A tryptophan sits in a loop of the antiterminator LoaP from Eubacteriales, beside a lysine, an isoleucine and a tyrosine. That loop and the methionine-rich helical surface nearby form the site for a 66-residue minibinder with three helices.

Target sequence, possibly one domain of the protein: MTINYFVFFVQTGKEQMACDFLNKMMNDINTVAFIPKIEVIYKKSKNTHKELKPMFAGYVIVRTLMDAESFITEAIMTTKYIKWFINLLGKQEPDCMALNEQESNFILSLCNKDYIVEQSLGLIKGDQIIINSGPLKGRESRIKRIDRHKRRALIELQFMGQIRNVYVSLEILSKSREGFPINNITALEC

Starting binder: MKEEEERIEFEFKVVKLLLELLSPIKDKEDFRAMFFKLMELAVGRPVDSFDEVQEEIEEIVKKERK

Predicted complex (target, then binder):
Amino acid sequence: MTINYFVFFVQTGKEQMACDFLNKMMNDINTVAFIPKIEVIYKKSKNTHKELKPMFAGYVIVRTLMDAESFITEAIMTTKYIKWFINLLGKQEPDCMALNEQESNFILSLCNKDYIVEQSLGLIKGDQIIINSGPLKGRESRIKRIDRHKRRALIELQFMGQIRNVYVSLEILSKSREGFPINNITALEC
Amino acid sequence: MKEEEERIEFEFKVVKLLLELLSPIKDKEDFRAMFFKLMELAVGRPVDSFDEVQEEIEEIVKKERK
Repeated sequence: MTINYFVFFVQTGKEQMACDFLNKMMNDINTVAFIPKIEVIYKKSKNTHKELKPMFAGYVIVRTLMDAESFITEAIMTTKYIKWFINLLGKQEPDCMALNEQESNFILSLCNKDYIVEQSLGLIKGDQIIINSGPLKGRESRIKRIDRHKRRALIELQFMGQIRNVYVSLEILSKSREGFPINNITALEC
Repeated sequence: MKEEEERIEFEFKVVKLLLELLSPIKDKEDFRAMFFKLMELAVGRPVDSFDEVQEEIEEIVKKERK
């Protein structure tokens, strides 16, 4: 049995309802629809607030063990009355899949069990970014830009054969030019 | 167009209603059959008739729970 990944393109803002619908109409032990989401963290007054945003606005991913022909047939029938399902992507690919194994593995490696890309924590030493924890650990070379004020990093990934730039949450705990303490985490308090 | 956006919002409300009302149905094929049956009531209905469509759907679901 082969794991296949399909992608539905839906009207922006309808992703969660589309995901819930697909999981009700097509879900079994071998098929699940999901939306990779990015944890966004900001402070308002004295409170820290977390918000979830779709990593790829307008897209819902389906992981299935169904053969591609059977899945495509059932998906078309299931969504035929619903105009906010705009397109099923991957039908014209050689293997009838929207995401290859490398793309899906990387995206899922960033996610927790609920398909959420959580905040990473890191440090800046000179020109070097060091990630201590979170999904960006070991992936520092993927970081194109950091916005410390907005607590986010712009990363590069491949999605449906296209290079995409996406923001993910990154908190930089300290910034130093040299002499960064390597064995005293409590010294990172400002 | 505004008309297409209104049709999409109408369909969104109908799908939301059906997912909520039919949630007690555990069998996938029974769920799908009832969903398609009730969705047919909404196809082609004026976008300003949602309240009427909702009442019709709710009455059918109430009878089917017997």

The binder's first helix lies against the target's K14, M17, F21 and that tryptophan, W84, while its second covers M25 and Y81. Each variant makes one replacement in the reference, the best design so far. All structures and binding outcomes here are computational estimates, and none has been measured.

## Variant 1: L19M

What does L19M do in the binder's first helix?

Result: Predicted affinity rises, and M19 enters the reference. Like leucine, methionine rests against the target's D20, F21 and K24, and elsewhere binder F36 picks up target K80. The longer, more flexible chain may fit this surface better, though its unchanged partners leave the reason uncertain.

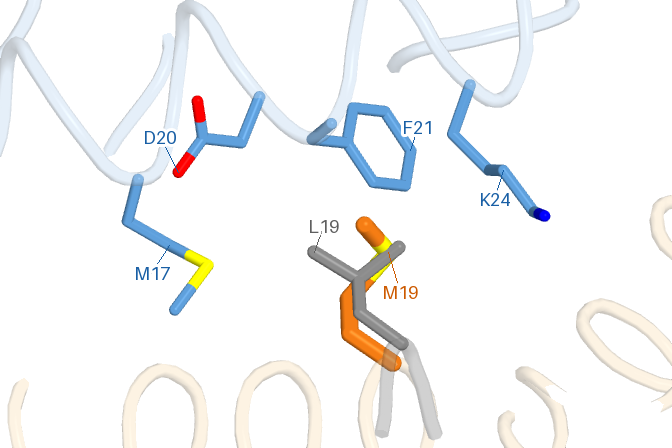
L19M beside target M17, D20, F21 and K24, with the old side chain gray, the new one orange and target residues blue. Only one of the repeated predictions is pictured each time, with dashes for its possible hydrogen bonds; the description keeps to bonds found in a majority of the models.

## Variant 2: R32K

Can lysine stand in for arginine in the second helix, as R32K?

Result: The calculation rates the two about equally, so R32 stays. Lysine keeps the packing on target M25 and the salt bridge to E74, but gives up hydrogen bonds to T78 and the M25 backbone. Those bonds appear dispensable when a flexible, positive chain remains.

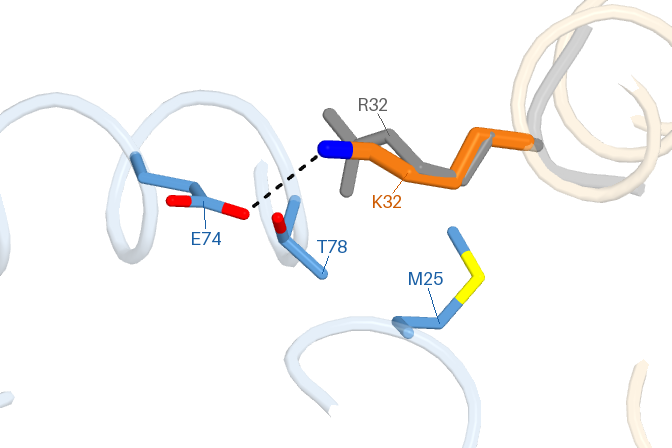
R32K with target M25, E74 and T78.

## Variant 3: M39F

How does M39F, further along the second helix, fare?

Result: This variant is predicted to bind more tightly and becomes the reference. Methionine touches target Y81, whereas phenylalanine reaches both Y81 and I82, plausibly because its broad ring covers more of this hydrophobic patch. Nearby, binder R45 gains a hydrogen bond to the Y81 backbone, while binder V15 loses I82 and E11 loses its bond to the target's K83 backbone.

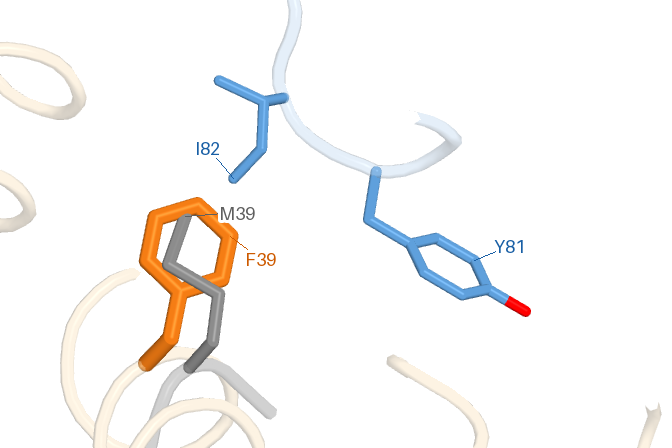
M39F with target Y81 and I82.

## Variant 4: F12Y

Does adding a hydroxyl in the first helix, with F12Y, matter?

Result: Predicted affinity holds level, and F12 is kept. Both rings lie against the target's K14, M17 and W84, so the hydroxyl seems to be accommodated without adding anything useful.

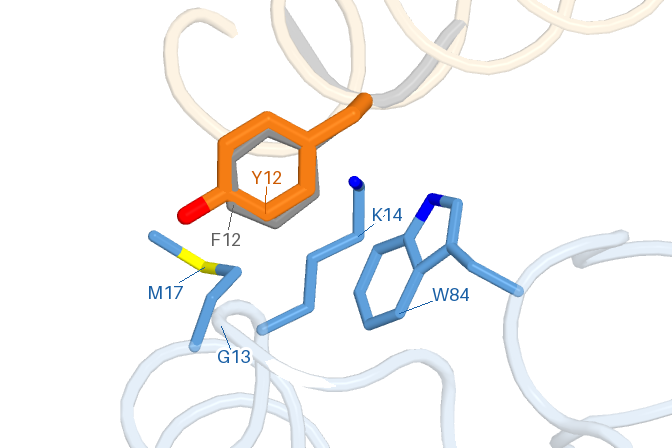
F12Y among target G13, K14, M17 and W84.

## Variant 5: E58A

What happens when E58A shortens a side chain in the third helix?

Result: The calculation shows no preference, and the reference stands. Glutamate only grazes target T73, as does alanine, so there is little interaction to lose.

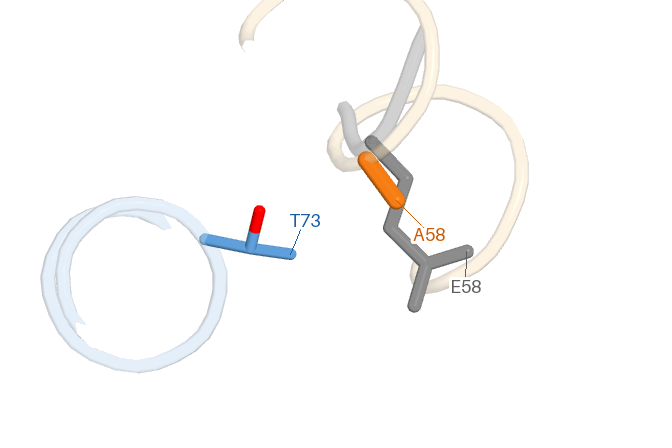
E58A near target T73.

## Variant 6: E58M

And what about a long, nonpolar chain at the same position, E58M?

Result: The variant is on a par with the reference and is set aside. Methionine also just brushes target T73. Acidic, small and hydrophobic side chains all do alike here, suggesting a peripheral position.

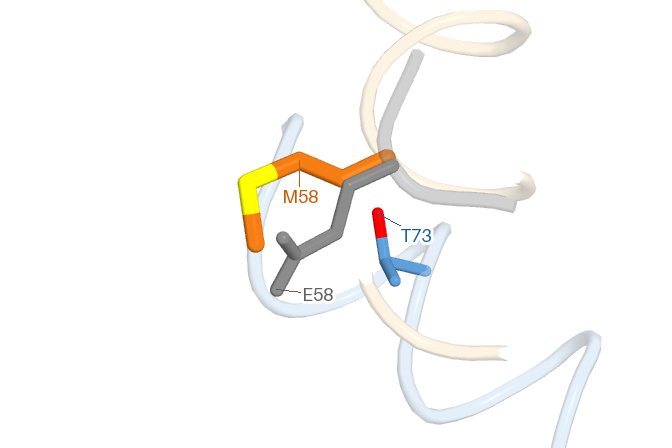
E58M near target T73.

## Variant 7: F12L

Can an aliphatic side chain take over in the first helix, with F12L?

Result: Predicted affinity falls sharply, so F12 remains. Leucine still meets the target's K14 and W84 but loses M17, and binder R32 trades its salt bridge to target E74 for a hydrogen bond to T78. Since phenylalanine and tyrosine both reach M17, a ring is probably needed to span this surface.

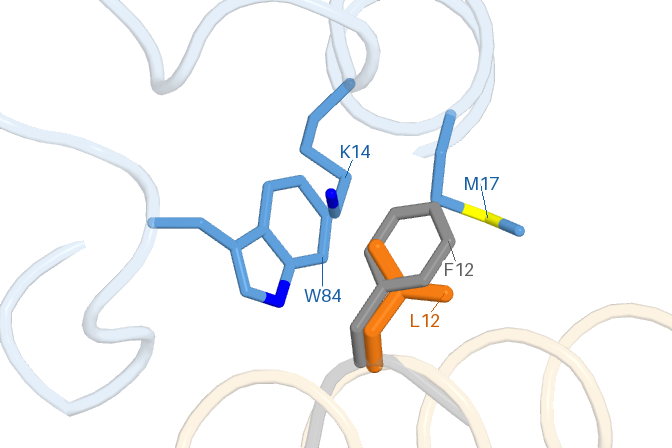
F12L with target K14, M17 and W84.

## Variant 8: R32Y

How does an aromatic replacement, R32Y, do in the second helix?

Result: It is strongly disfavored by the calculation and is dropped. Tyrosine still leans on target M25 and makes a hydrogen bond to the M77 backbone, but the E74 salt bridge and the bond to the M25 backbone disappear. Lysine is tolerated without that backbone bond, so the lost charge or the rigid ring is the likelier cause.

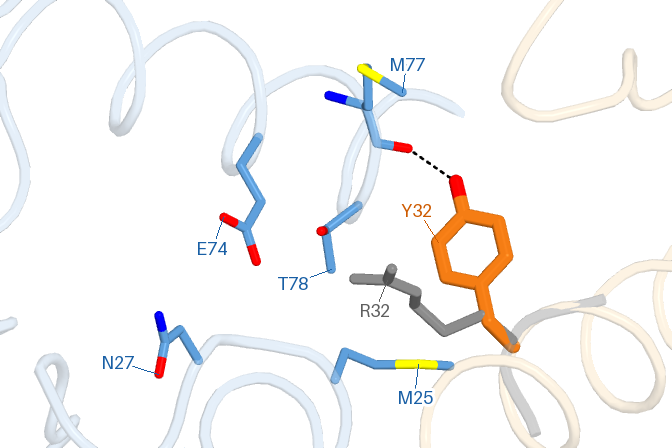
R32Y with target M25, N27, E74, M77 and T78.

## Variant 9: E11Y

What follows when E11Y swaps an acid for a ring in the first helix?

Result: The predicted loss is large, and E11 stays. Glutamate both lies along target K83 and forms a salt bridge with it, while tyrosine keeps only the packing. Binder R45 also loses its hydrogen bond to the target's Y81 backbone. An acid seems well suited to face this lysine.

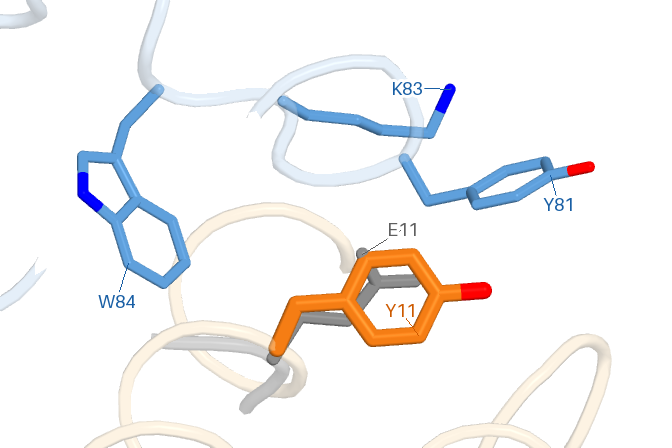
E11Y with target Y81, K83 and W84.

## Variant 10: E4Y

What does the same swap do near the binder's N-terminus, as E4Y?

Result: Predicted binding is essentially unchanged, leaving E4 in place. This glutamate also forms a salt bridge with target K83, and tyrosine makes no lasting contact. Salt bridges to the same lysine need not be equally valuable, and this one may be redundant while binder E11 is present.

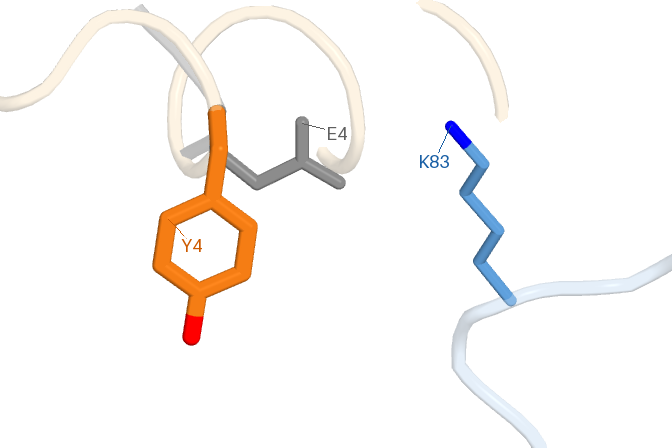
E4Y near target K83.

## Variant 11: K16A

What is the effect of trimming a first-helix lysine with K16A?

Result: The score hardly moves, and K16 is retained. Lysine rests on target M17, which alanine only skims, while binder K26 gains a backbone hydrogen bond to target N27. Binder F12 and V15 already cover M17, which may make the lysine's share small.

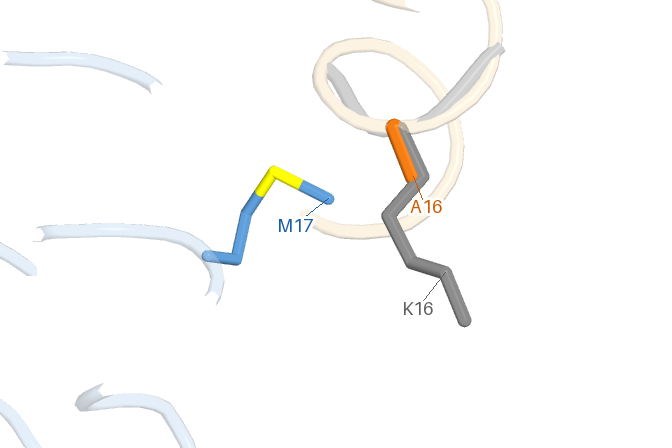
K16A beside target M17.

## Variant 12: R65I

How does R65I, at the end of the third helix, compare?

Result: It is neither superior nor inferior by the score, and is not adopted. Arginine sits at the fringe of target E69, I72 and K91, whereas isoleucine settles against A68, E69 and I72. Binder E64 also gains a salt bridge to K91. Why these additions bring no predicted gain is unclear.

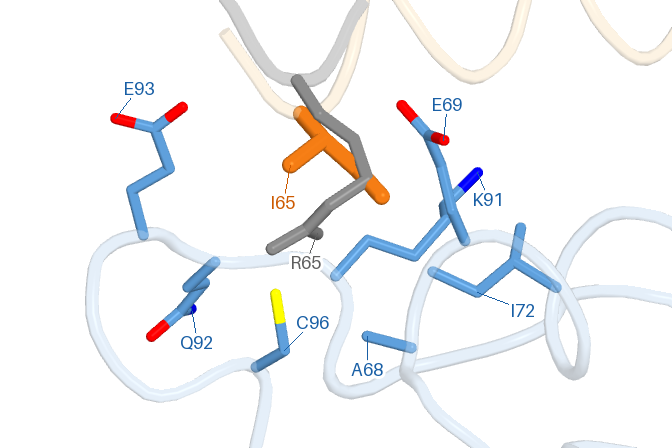
R65I near target A68, E69, I72 and K91.

## Variant 13: I57Q

What if I57Q makes a third-helix position polar?

Result: Predicted affinity stays about the same, and so does the reference. Isoleucine contacts the target's T73, I76 and M77, while glutamine has no persistent partner. Losing that packing at no evident cost suggests that this helix contributes little.

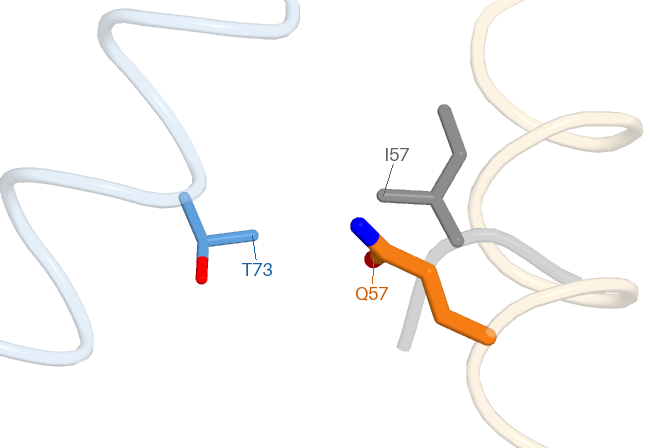
I57Q near target T73, with the old binder overlaid on the new pose.

## Variant 14: F39A

What does F39A do to the second helix's fit?

Result: The variant is predicted to bind more weakly, so F39 stays. Alanine is too short to reach target Y81 or I82. Binder V15 regains I82 and E11 regains its bond to the target's K83 backbone, but these apparently cannot make up for the missing ring.

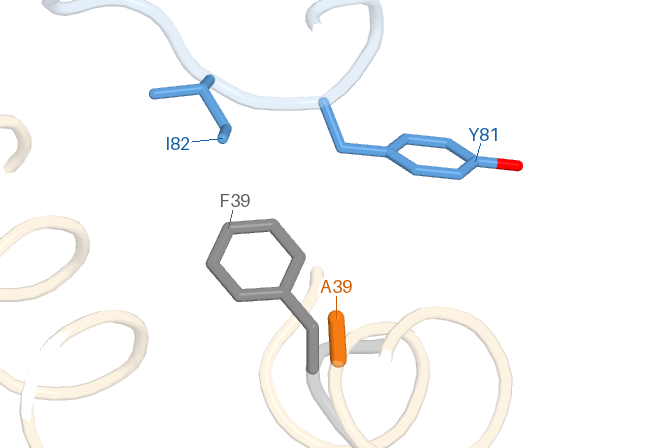
F39A with target Y81 and I82.

## Variant 15: K28R

Does exchanging one basic residue for another, K28R, matter early in the second helix?

Result: The variant is superior by the score, and R28 joins the reference. Lysine touches target N27 and hydrogen-bonds to the backbone of K24 and M26. Arginine instead lies across M25 and M26 and bonds to the N27 backbone, so its flat guanidinium group may suit this helix end better. Binder R32 also switches from target E74 to T78, showing that the E74 salt bridge is not essential in the model.

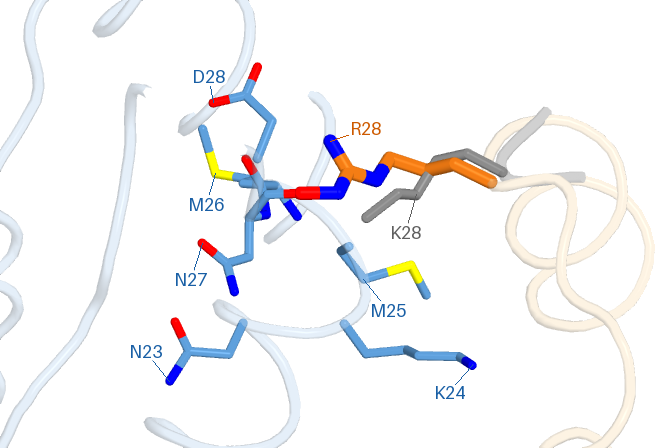
R28 replacing K28 beside target K24, M25, M26 and N27.

## Variant 16: F39E

How does a negative charge fare in the second helix, with F39E?

Result: The calculation gives a steep loss, and F39 is kept. Glutamate holds neither target Y81 nor I82, and the binder shifts its pose. Binder E11 loses its K83 salt bridge, R28 its M25 packing and R32 its T78 hydrogen bond. Placing a charge against a hydrophobic patch probably adds to the cost of removing the ring.

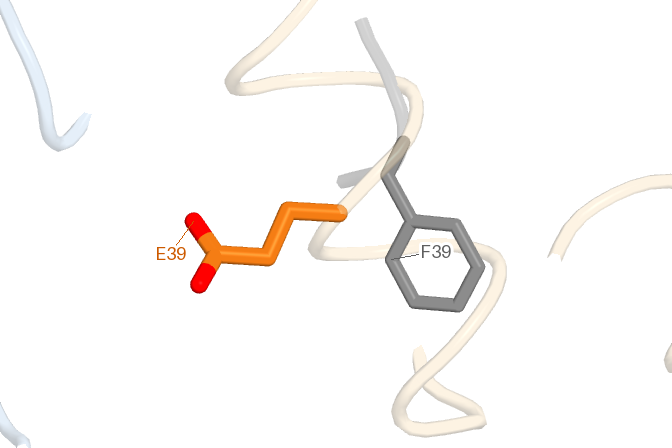
F39E with the old binder overlaid on the new pose and no target residue close enough to draw.

## Variant 17: E40F

What does a ring at the neighboring position, E40F, bring?

Result: There is no appreciable predicted change, so E40 remains. In the reference this glutamate has no stable target contact. Phenylalanine reaches target Y81, but binder I8 loses W84, and the two changes may cancel.

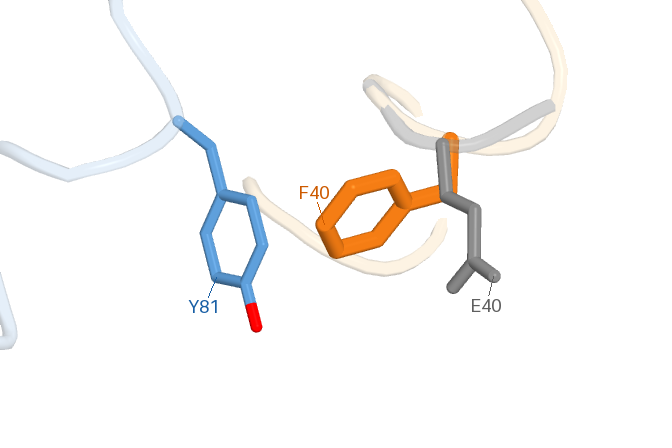
E40F beside target Y81.

## Variant 18: G44K

How does G44K, in the loop after the second helix, perform?

Result: It ties with the reference in the calculation and is not carried forward. Neither glycine nor lysine engages the target consistently, which fits the lack of effect.

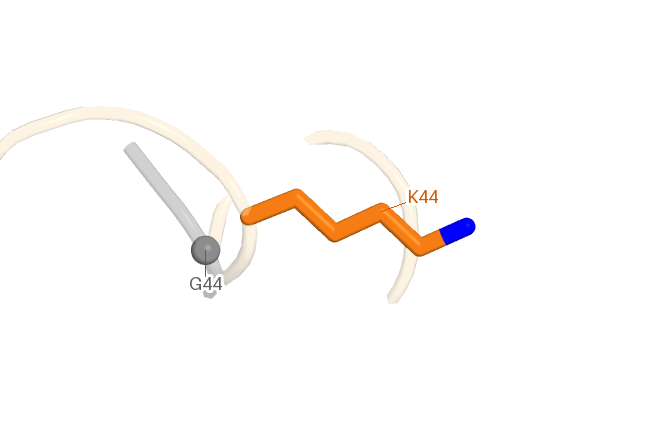
G44K, with no target residue near enough to be shown.

## What this target wants

The best design carries L19M, M39F and K28R. It is far superior to the start by the score, and its interface is predicted with confidence.

Final binder: MKEEEERIEFEFKVVKLLMELLSPIKDREDFRAMFFKLFELAVGRPVDSFDEVQEEIEEIVKKERK

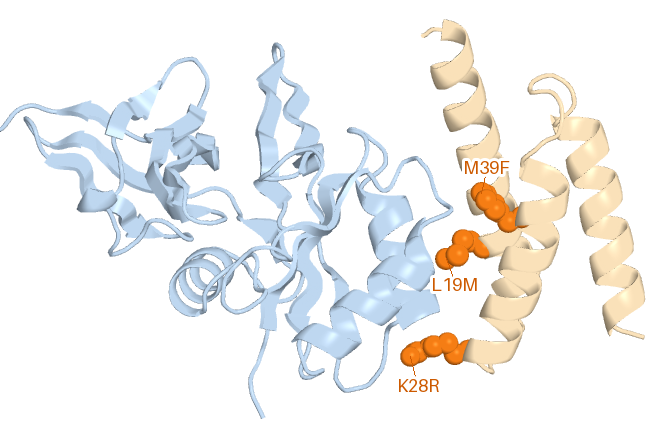
The final complex, with the target pale blue, the binder pale orange and the side chains that differ from the start as orange spheres.

The predictions favor an interface carried by the binder's first two helices. They prefer an aromatic ring at position 12, spanning target K14, M17 and W84, and phenylalanine at 39 against Y81 and I82. Methionine suits position 19, beside the target's D20, F21 and K24. Binder I8, V15, F31, F35 and F36 complete the hydrophobic surface, though no variant tests them.

Around that core, the calculation favors glutamate at 11 facing target K83, arginine at 28 over M25 and M26, and a long, positive side chain at 32. It disfavors leucine at 12, alanine or especially glutamate at 39, and tyrosine at 11 or 32. The replacements tried at 4, 16, 40, 44 and along the third helix make little predicted difference, even where they add contacts.